The target is the large ribosomal subunit protein uL24 from Candidatus Marsarchaeota.

Target sequence: MVLSAKPSKQRKALYNLPWHKAIKLMSAPLSKELRQRFSVKSIPVRVNDSVKIVSGGYKGRSGKVVRVDVKRRLVFIEGITEMSQKGKTKLVGIHVSNIMITKLDLSDKYRRQILERKGVSAEIIQKEIEEAEKAESQSKSTTTQSQSKEQTEIEKEVHG

Starting binder, a 63-residue minibinder: DDEEEYKAELRAMFYAMLADAVEVMQLLEEAREEGDEEYVEELLEILDDMMDFYILYKQVIEQ

Predicted complex (target, then binder):
């Protein structure tokens, strides 16, 4: 007879594995809206998630995650930069404990499968993907149009 | 530390996870044969966490 470890001892060992601890420590809470829609409280932060900083010196800032550092538990957010000592602009590392996820990146099929296993319906997931893709396209187009319209109006006033 | 050492540490962690996946899959099979549905659900959650780590690892290494 093969003896197996008791489930509670096996569970503690499985949760102490370095990779497992690392991913669990990268978890950030979902926004109130996302928690209500997905019935999920927190999830490991990933590149392309949208986050809001909820504490610390950059509280109130938000943006899309462009890089993560699992060892230091940092996320780097698009547009949140500081001047380095050498005068170059670099991304600021924000600790995951200071952020809240406001929009999930659901482009990866494995993340969608994880959410489905947590009880999120495939319909809700697909609607979120479609809304995110549509909002991204509209946001880029609207921002470009608004900037172009603003520049055109200024040129009219100068020339006219 | 430096970016190459960070990536090397993350890669080592990923390969350790792959080895752990073999053990988790065997534990899952055993738990299903024993009818231990609570342990089956716990092991499936561990597999989900492996998928989460893989996705994060892929994003870091491929950037």
């Amino acid at each position: 007879m093969v003896l197996s470890a008791k489930p509670s001892k096996q569970r503690k060992a499985l949760y102490n594995l370095p990779w497992h601890k690392a991913i669990k420590l990268m978890s950030a809470p979902l926004s109130k809206e996302l928690r209500q829609r997905f019935s999920v409280k927190s999830i490991p932060v990933r590149v392309n998630d949208s986050v809001k900083i909820v504490s610390g010196g950059y509280k109130g800032r938000s943006g899309k995650v462009v890089r993560v550092d699992v060892k230091r538990r940092l996320v780097f957010i698009e547009g949140i930069t500081e001047m380095s000592q050498k005068g170059k602009t670099k991304l600021v590392g924000i600790h995951v404990s200071n952020i809240m996820i406001t929009k999930l990146d659901l482009s990866d099929k494995y993340r969608r499968q994880i959410l489905e296993r947590k009880g999120v319906s495939a319909e809700i997931i697909q609607k979120e993907i479609e809304e995110a893709e549509k909002a991204e396209s509209q946001s880029k187009s609207t921002t470009t149009q608004s900037q172009s319209k603003e520049q055109t109006e200024i040129e009219k006033e100068v020339h006219g | 530390d430096d970016e190459e050492e960070y990536k090397a540490e993350l890669r080592a962690m990923f390969y350790a996870m792959l080895a752990d996946a073999v053990e988790v899959m065997q534990l899952l099979e055993e738990a299903r044969e024993e009818g231990d549905e609570e342990y089956v659900e716990e092991l499936l959650e561990i597999l989900d966490d492996m998928m989460d780590f893989y996705i994060l690892y892929k994003q870091v290494i491929e950037q």

The site on the target includes helical W19, H20, I23 and K24, a second helical patch at Y110, I114 and R117, and the strand and loop residues P44 to V47 and V68 to R72. The binder meets it with two helices. All structures and binding effects here are computed, not measured, and may be mistaken. Each trial makes swaps in the template, the best binder so far.

What does L10A do in the first helix? Computed binding goes down sharply. Leucine rests against target V70, and with alanine no reliable pose emerges. The small side chain may leave a hollow at the interface or between the binder's helices.

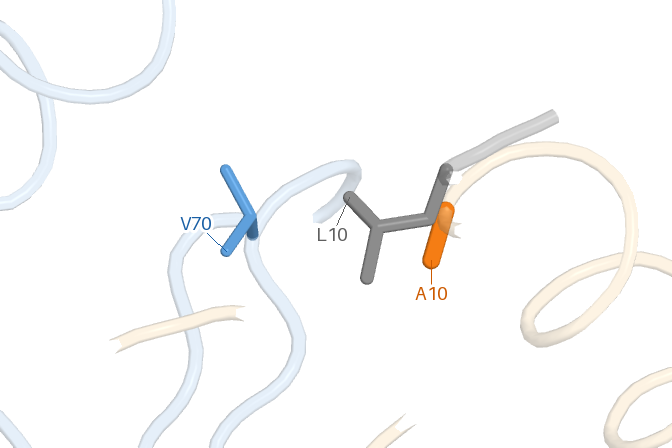
L10A near target V70, with the old side chain gray, the new one orange and target residues blue. Each close-up shows one of several predicted models, with close polar atoms joined by dashes; the description keeps to bonds found in a majority of the models.

How about L44M, in the second helix? Predicted affinity is essentially unchanged. Both side chains lie against target R117, whose long stem seems to accept either, although binder I46 loses touch with target L14. The template keeps leucine.

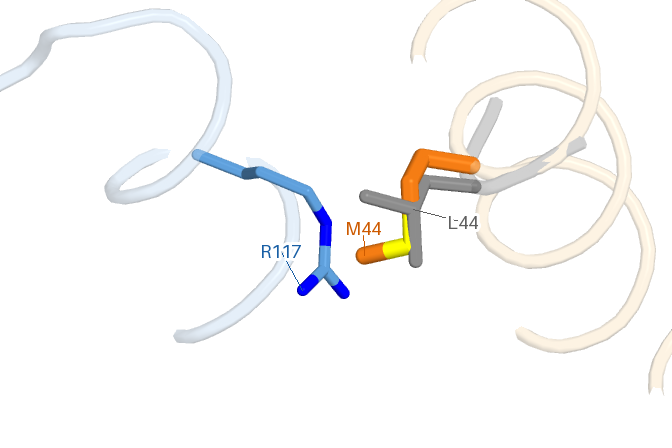
L44M beside target R117.

What follows from M17F with D49K? The binder is predicted to bind much more weakly, and has no dependable pose. M17 leans on target W19, while D49 hydrogen-bonds to target H20 and pairs with target K24. Lysine facing lysine could repel, but the bulky phenylalanine may also be responsible.

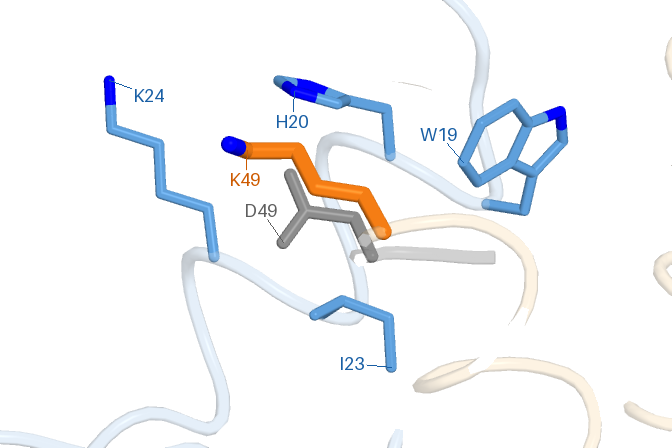
D49K with target W19, H20, I23 and K24.

And Y39H, D52Q and F53W together? They are expected to reduce affinity, and the pose becomes uncertain. In the template, Y39 hydrogen-bonds to target Q10, D52 forms a salt bridge with target R46, and F53 sits against target W19 and I23. Lost charge or added bulk could each matter.

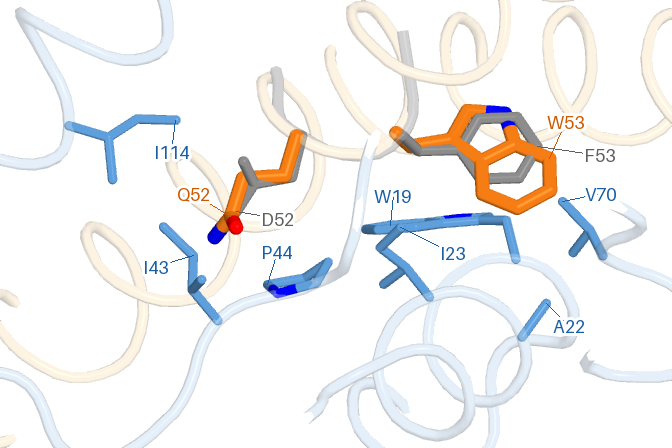
D52Q and F53W among target residues including W19, I23 and P44.

Where do I55D and Q63I lead? Computed binding stays about level, so neither is kept. Isoleucine 55 touches target R46, D108, Y110 and R111. Aspartate gains a salt bridge with R46 but sits near the negative D108, and the two effects may cancel. Position 63, in a loop, goes from faint contact to nothing lasting.

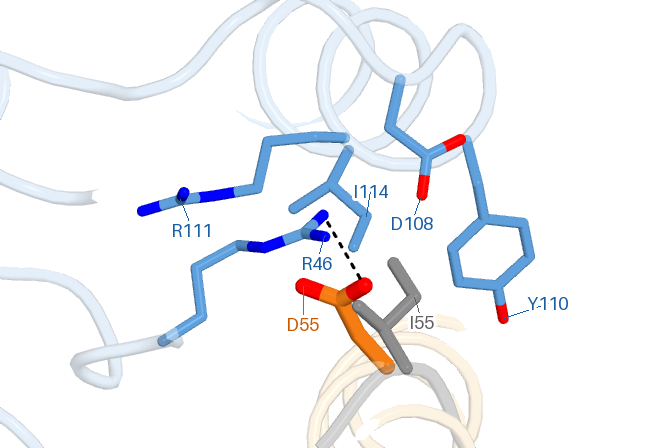
I55D with target R46, D108, Y110, R111 and I114.

What happens with E9M and D52Y? Predicted affinity is higher, and both swaps enter the template. Methionine replaces a salt bridge to target K71 with packing against it. Tyrosine gives up the bridge to target R46, but lies across target I23, P44, V45 and R46 and hydrogen-bonds to the V45 backbone. A ring with a polar tip plausibly suits this partly greasy surface. The pose also shifts, pulling binder I55 off target D108, Y110 and R111, so neither swap can take sole credit.

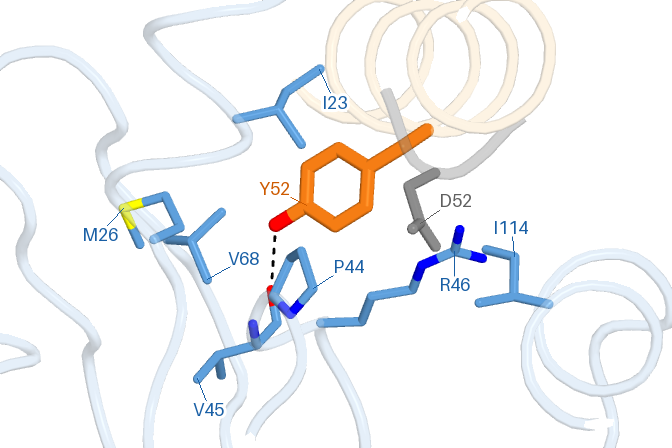
D52Y with target residues including I23, P44, V45 and R46.

How does the binder take L10M with L27K? It is predicted to bind more weakly. L10 by now only grazes target V70, and methionine makes no steady contact. Lysine 27 keeps leucine's contact with target L14 and adds target Q10, while binder M13 leaves target P18. A charge beside greasy L14 may be unwelcome, or L10 may help shape the binder.

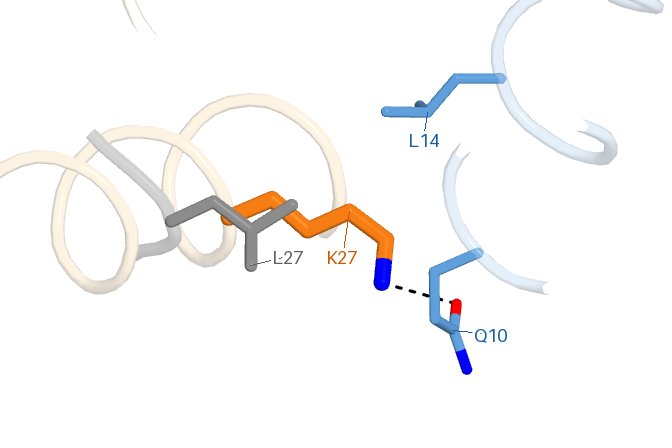
L27K with target Q10 and L14.

What about Y6L with E41A? Computed binding goes down steeply, leaving no trustworthy pose. Y6 lies along target D69, V70 and K71 and hydrogen-bonds to the V70 backbone, which a leucine side chain cannot do. Since E41 only brushes target R117, the tyrosine is the likelier loss.

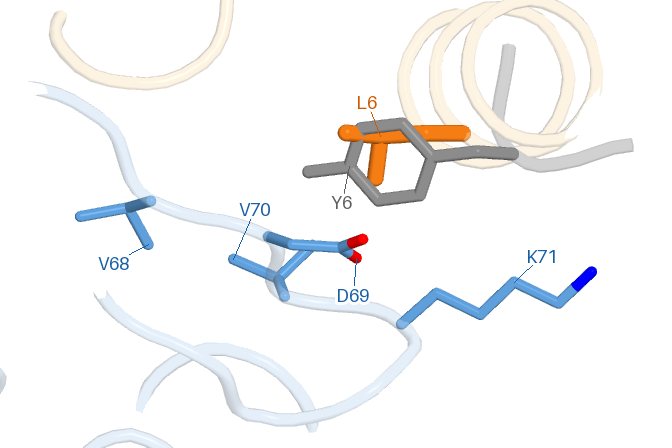
Y6L beside target V68 to K71.

How do Y6D and F53W fare? Predicted affinity is far lower, again without a settled pose. Aspartate lacks the ring that covers the target loop and could bring negative charge near target D69. Tryptophan may also crowd target W19 and I23, where F53 sits.

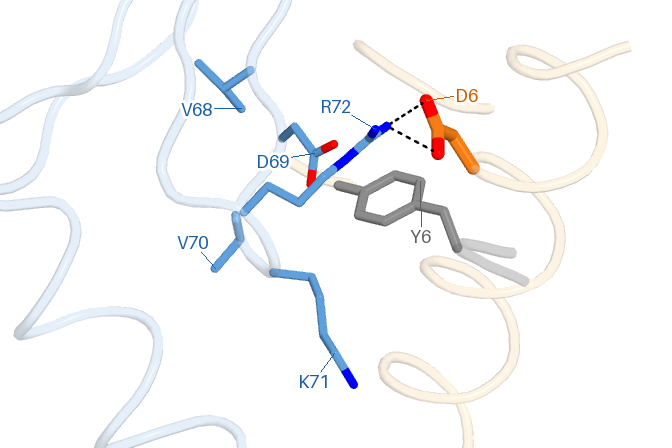
Y6D beside target V68 to R72.

What comes of M50Y and F53Y? The pair is expected to reduce affinity greatly. Both positions still touch target W19, and Y53 adds a hydrogen bond to its backbone while trading target I23 for V70. But the binder shifts, and its Y6 loses the hydrogen bond to target V70. Extra bulk near W19 may disturb that distant anchor.

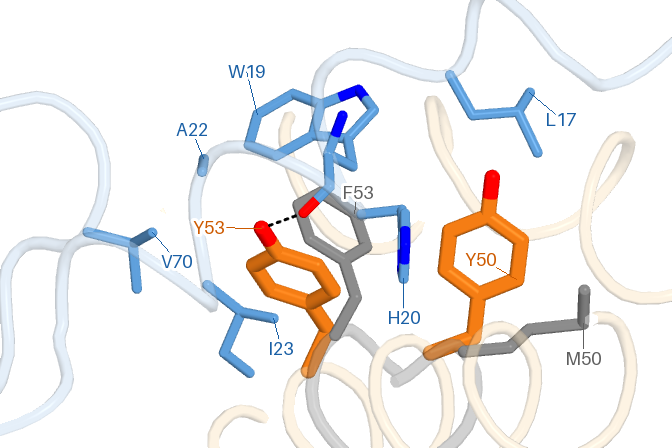
F53Y and M50Y with target residues including W19, I23 and V70.

What does Y54R do alone? Computed binding goes up, and arginine joins the template. Neither side chain holds a steady contact with the target in this pose, so the contacts do not explain the gain.

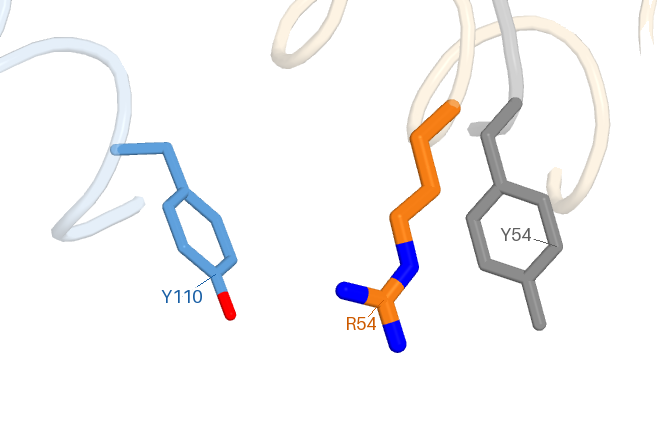
Y54R near target Y110.

And E45Q with M50L? This binder is predicted to bind far more weakly and cannot be placed with confidence. E45 only skims target H20 and K24, while M50 presses on target W19. Branched leucine may fit the ring less well than flexible methionine, though removing an acid near K24 could also contribute.

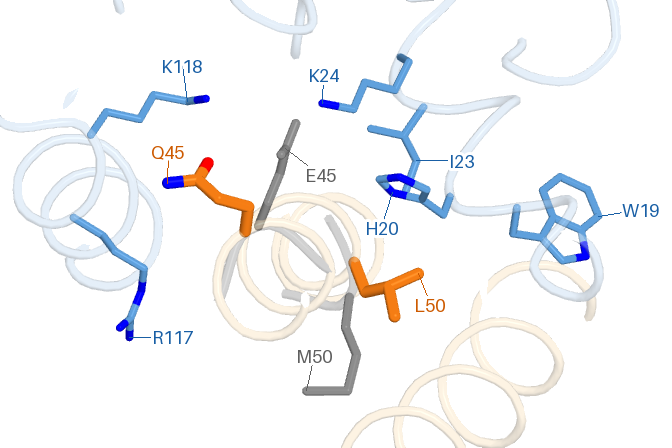
M50L and E45Q with target residues including W19, H20 and K24.

What is the effect of Q59D? Predicted affinity is lower. Glutamine makes only light contact with target V47, whereas aspartate packs against it and forms a salt bridge with target R46. Meanwhile binder Y52 loses its contacts with target V45 and R46, including the backbone hydrogen bond. The new bridge seems to cost more than it brings.

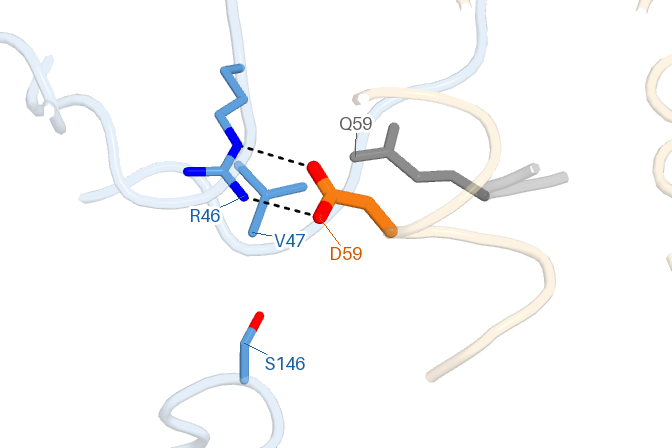
Q59D with target R46, V47 and S146.

How do D48M and F53I turn out? Computed binding goes down a long way. Methionine touches target Y110 and I114 but forfeits aspartate's salt bridge with target R117. Isoleucine still reaches target W19 and I23, without phenylalanine's flat ring, and binder Y6 slips off target V70 and K71. Either swap could be the cause.

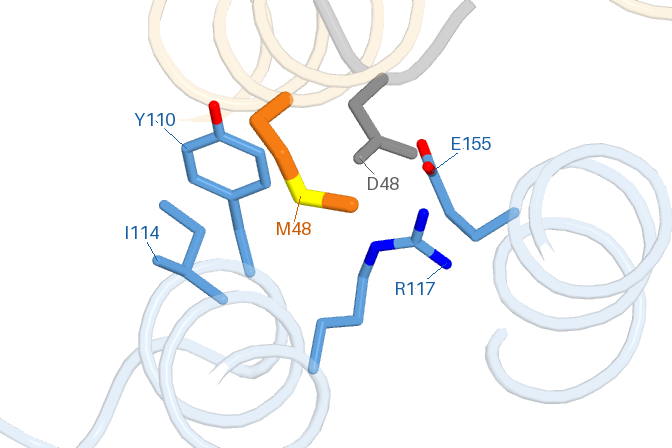
D48M with target residues including Y110, I114 and R117.

What of E45M with M51I? They are expected to reduce affinity. Position 51 stays against target Y110, while position 45 trades a glancing contact with target H20 and K24 for one with R117. Binder I46 stops packing against target H20, and binder D49 against target K24, suggesting a looser hold on that helix.

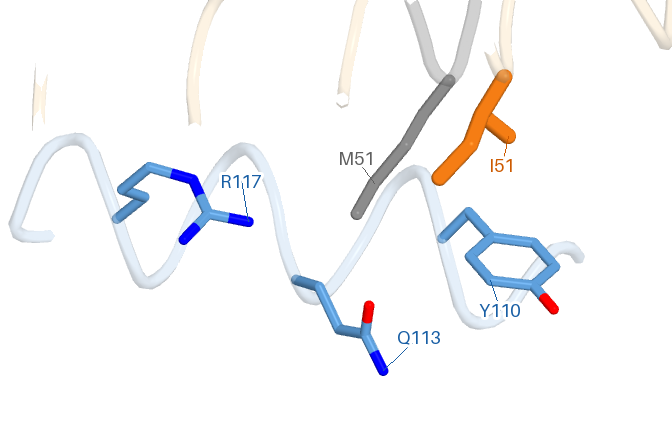
M51I with target Y110, Q113 and R117.

What does L43F bring? Predicted affinity is much lower. Leucine just reaches target L14, and phenylalanine finds no lasting partner. Binder E42 loses its salt bridge with target R11, and binder D49 its packing against target K24, so the ring may be unsettling the surrounding helix.

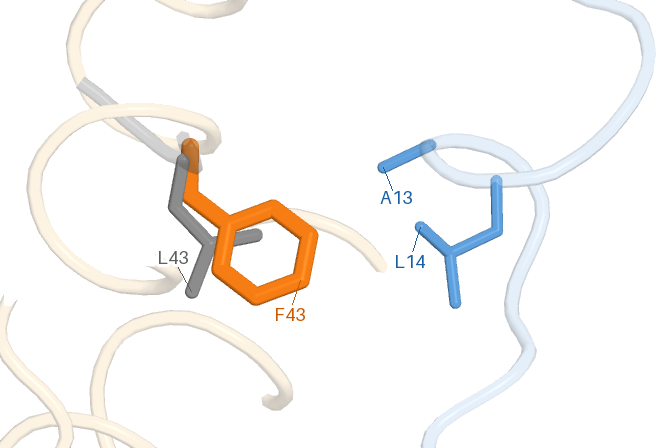
L43F near target A13 and L14.

Where do E23F, L27V and D49E leave the binder? It is predicted to bind much more weakly. Phenylalanine makes new contacts with target A13 and L14, and valine settles against target Q10. Glutamate keeps aspartate's hydrogen bond to target H20 and bridge to K24 but no longer packs against either, and binder I46 also leaves H20. The longer acid may fit poorly, though it is not tested alone.

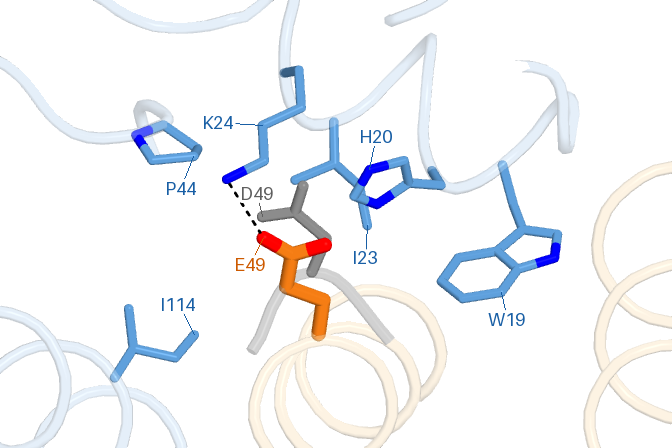
D49E with target residues including H20, I23 and K24.

What happens with A16Q, E45D and I46M? Computed binding goes up, and all three are kept. Where alanine scarcely reaches target W19, glutamine rests on target P18. Aspartate 45 turns a faint contact into a salt bridge with target K24. Methionine keeps target L14 and H20 and exchanges W19 for L17. The pose shifts too, so the gain belongs to the set.

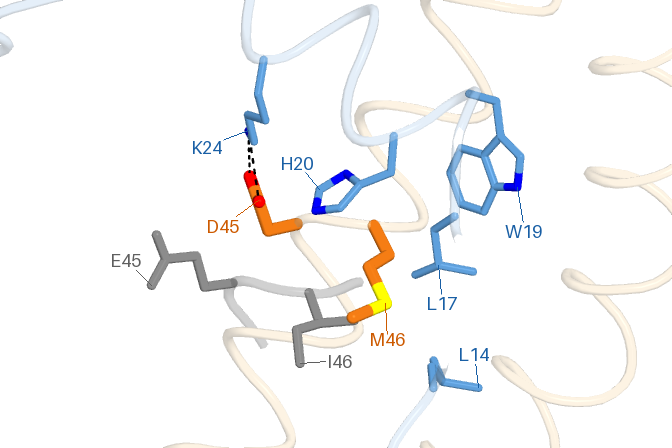
I46M and E45D with target L14, L17, W19, H20 and K24.

This last template is the best overall. It carries E9M, A16Q, E45D, I46M, D52Y and Y54R, has a confidently modelled interface, and is predicted to bind far more tightly than the starting binder.

Final binder: DDEEEYKAMLRAMFYQMLADAVEVMQLLEEAREEGDEEYVEELLDMLDDMMYFRILYKQVIEQ

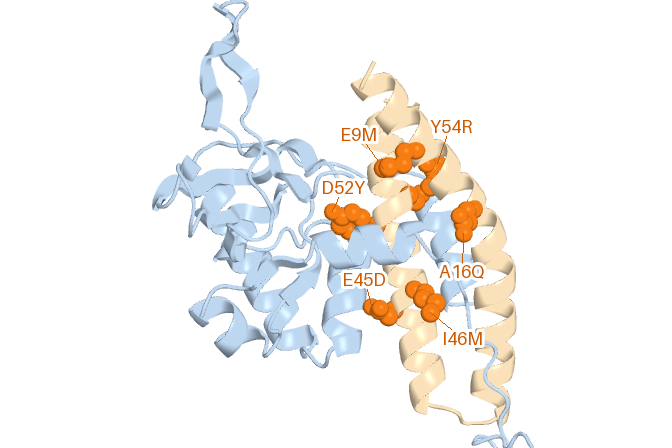
The final complex, with the target pale blue, the binder pale orange and the changed side chains as orange spheres.

So what does this target want? The predictions favor a greasy cradle for target W19, built from binder M13, M17, M50 and F53, with M46 nearby against target L14 and L17. They favor tyrosines at binder positions 6 and 52, each combining packing with a hydrogen bond to the target backbone. They also favor short acids, binder D45 and D49 facing target K24 and binder D48 facing target R117. Arginine is preferred to tyrosine at binder position 54, for reasons the contacts leave open.

The predictions argue against shrinking binder L10, putting phenylalanine at 43, or adding a salt bridge from 59 that dislodges Y52. Every trial altering binder Y6, D49, M50 or F53 lowers computed binding, though always alongside another swap. A new contact is worth judging by what it does to the contacts already there.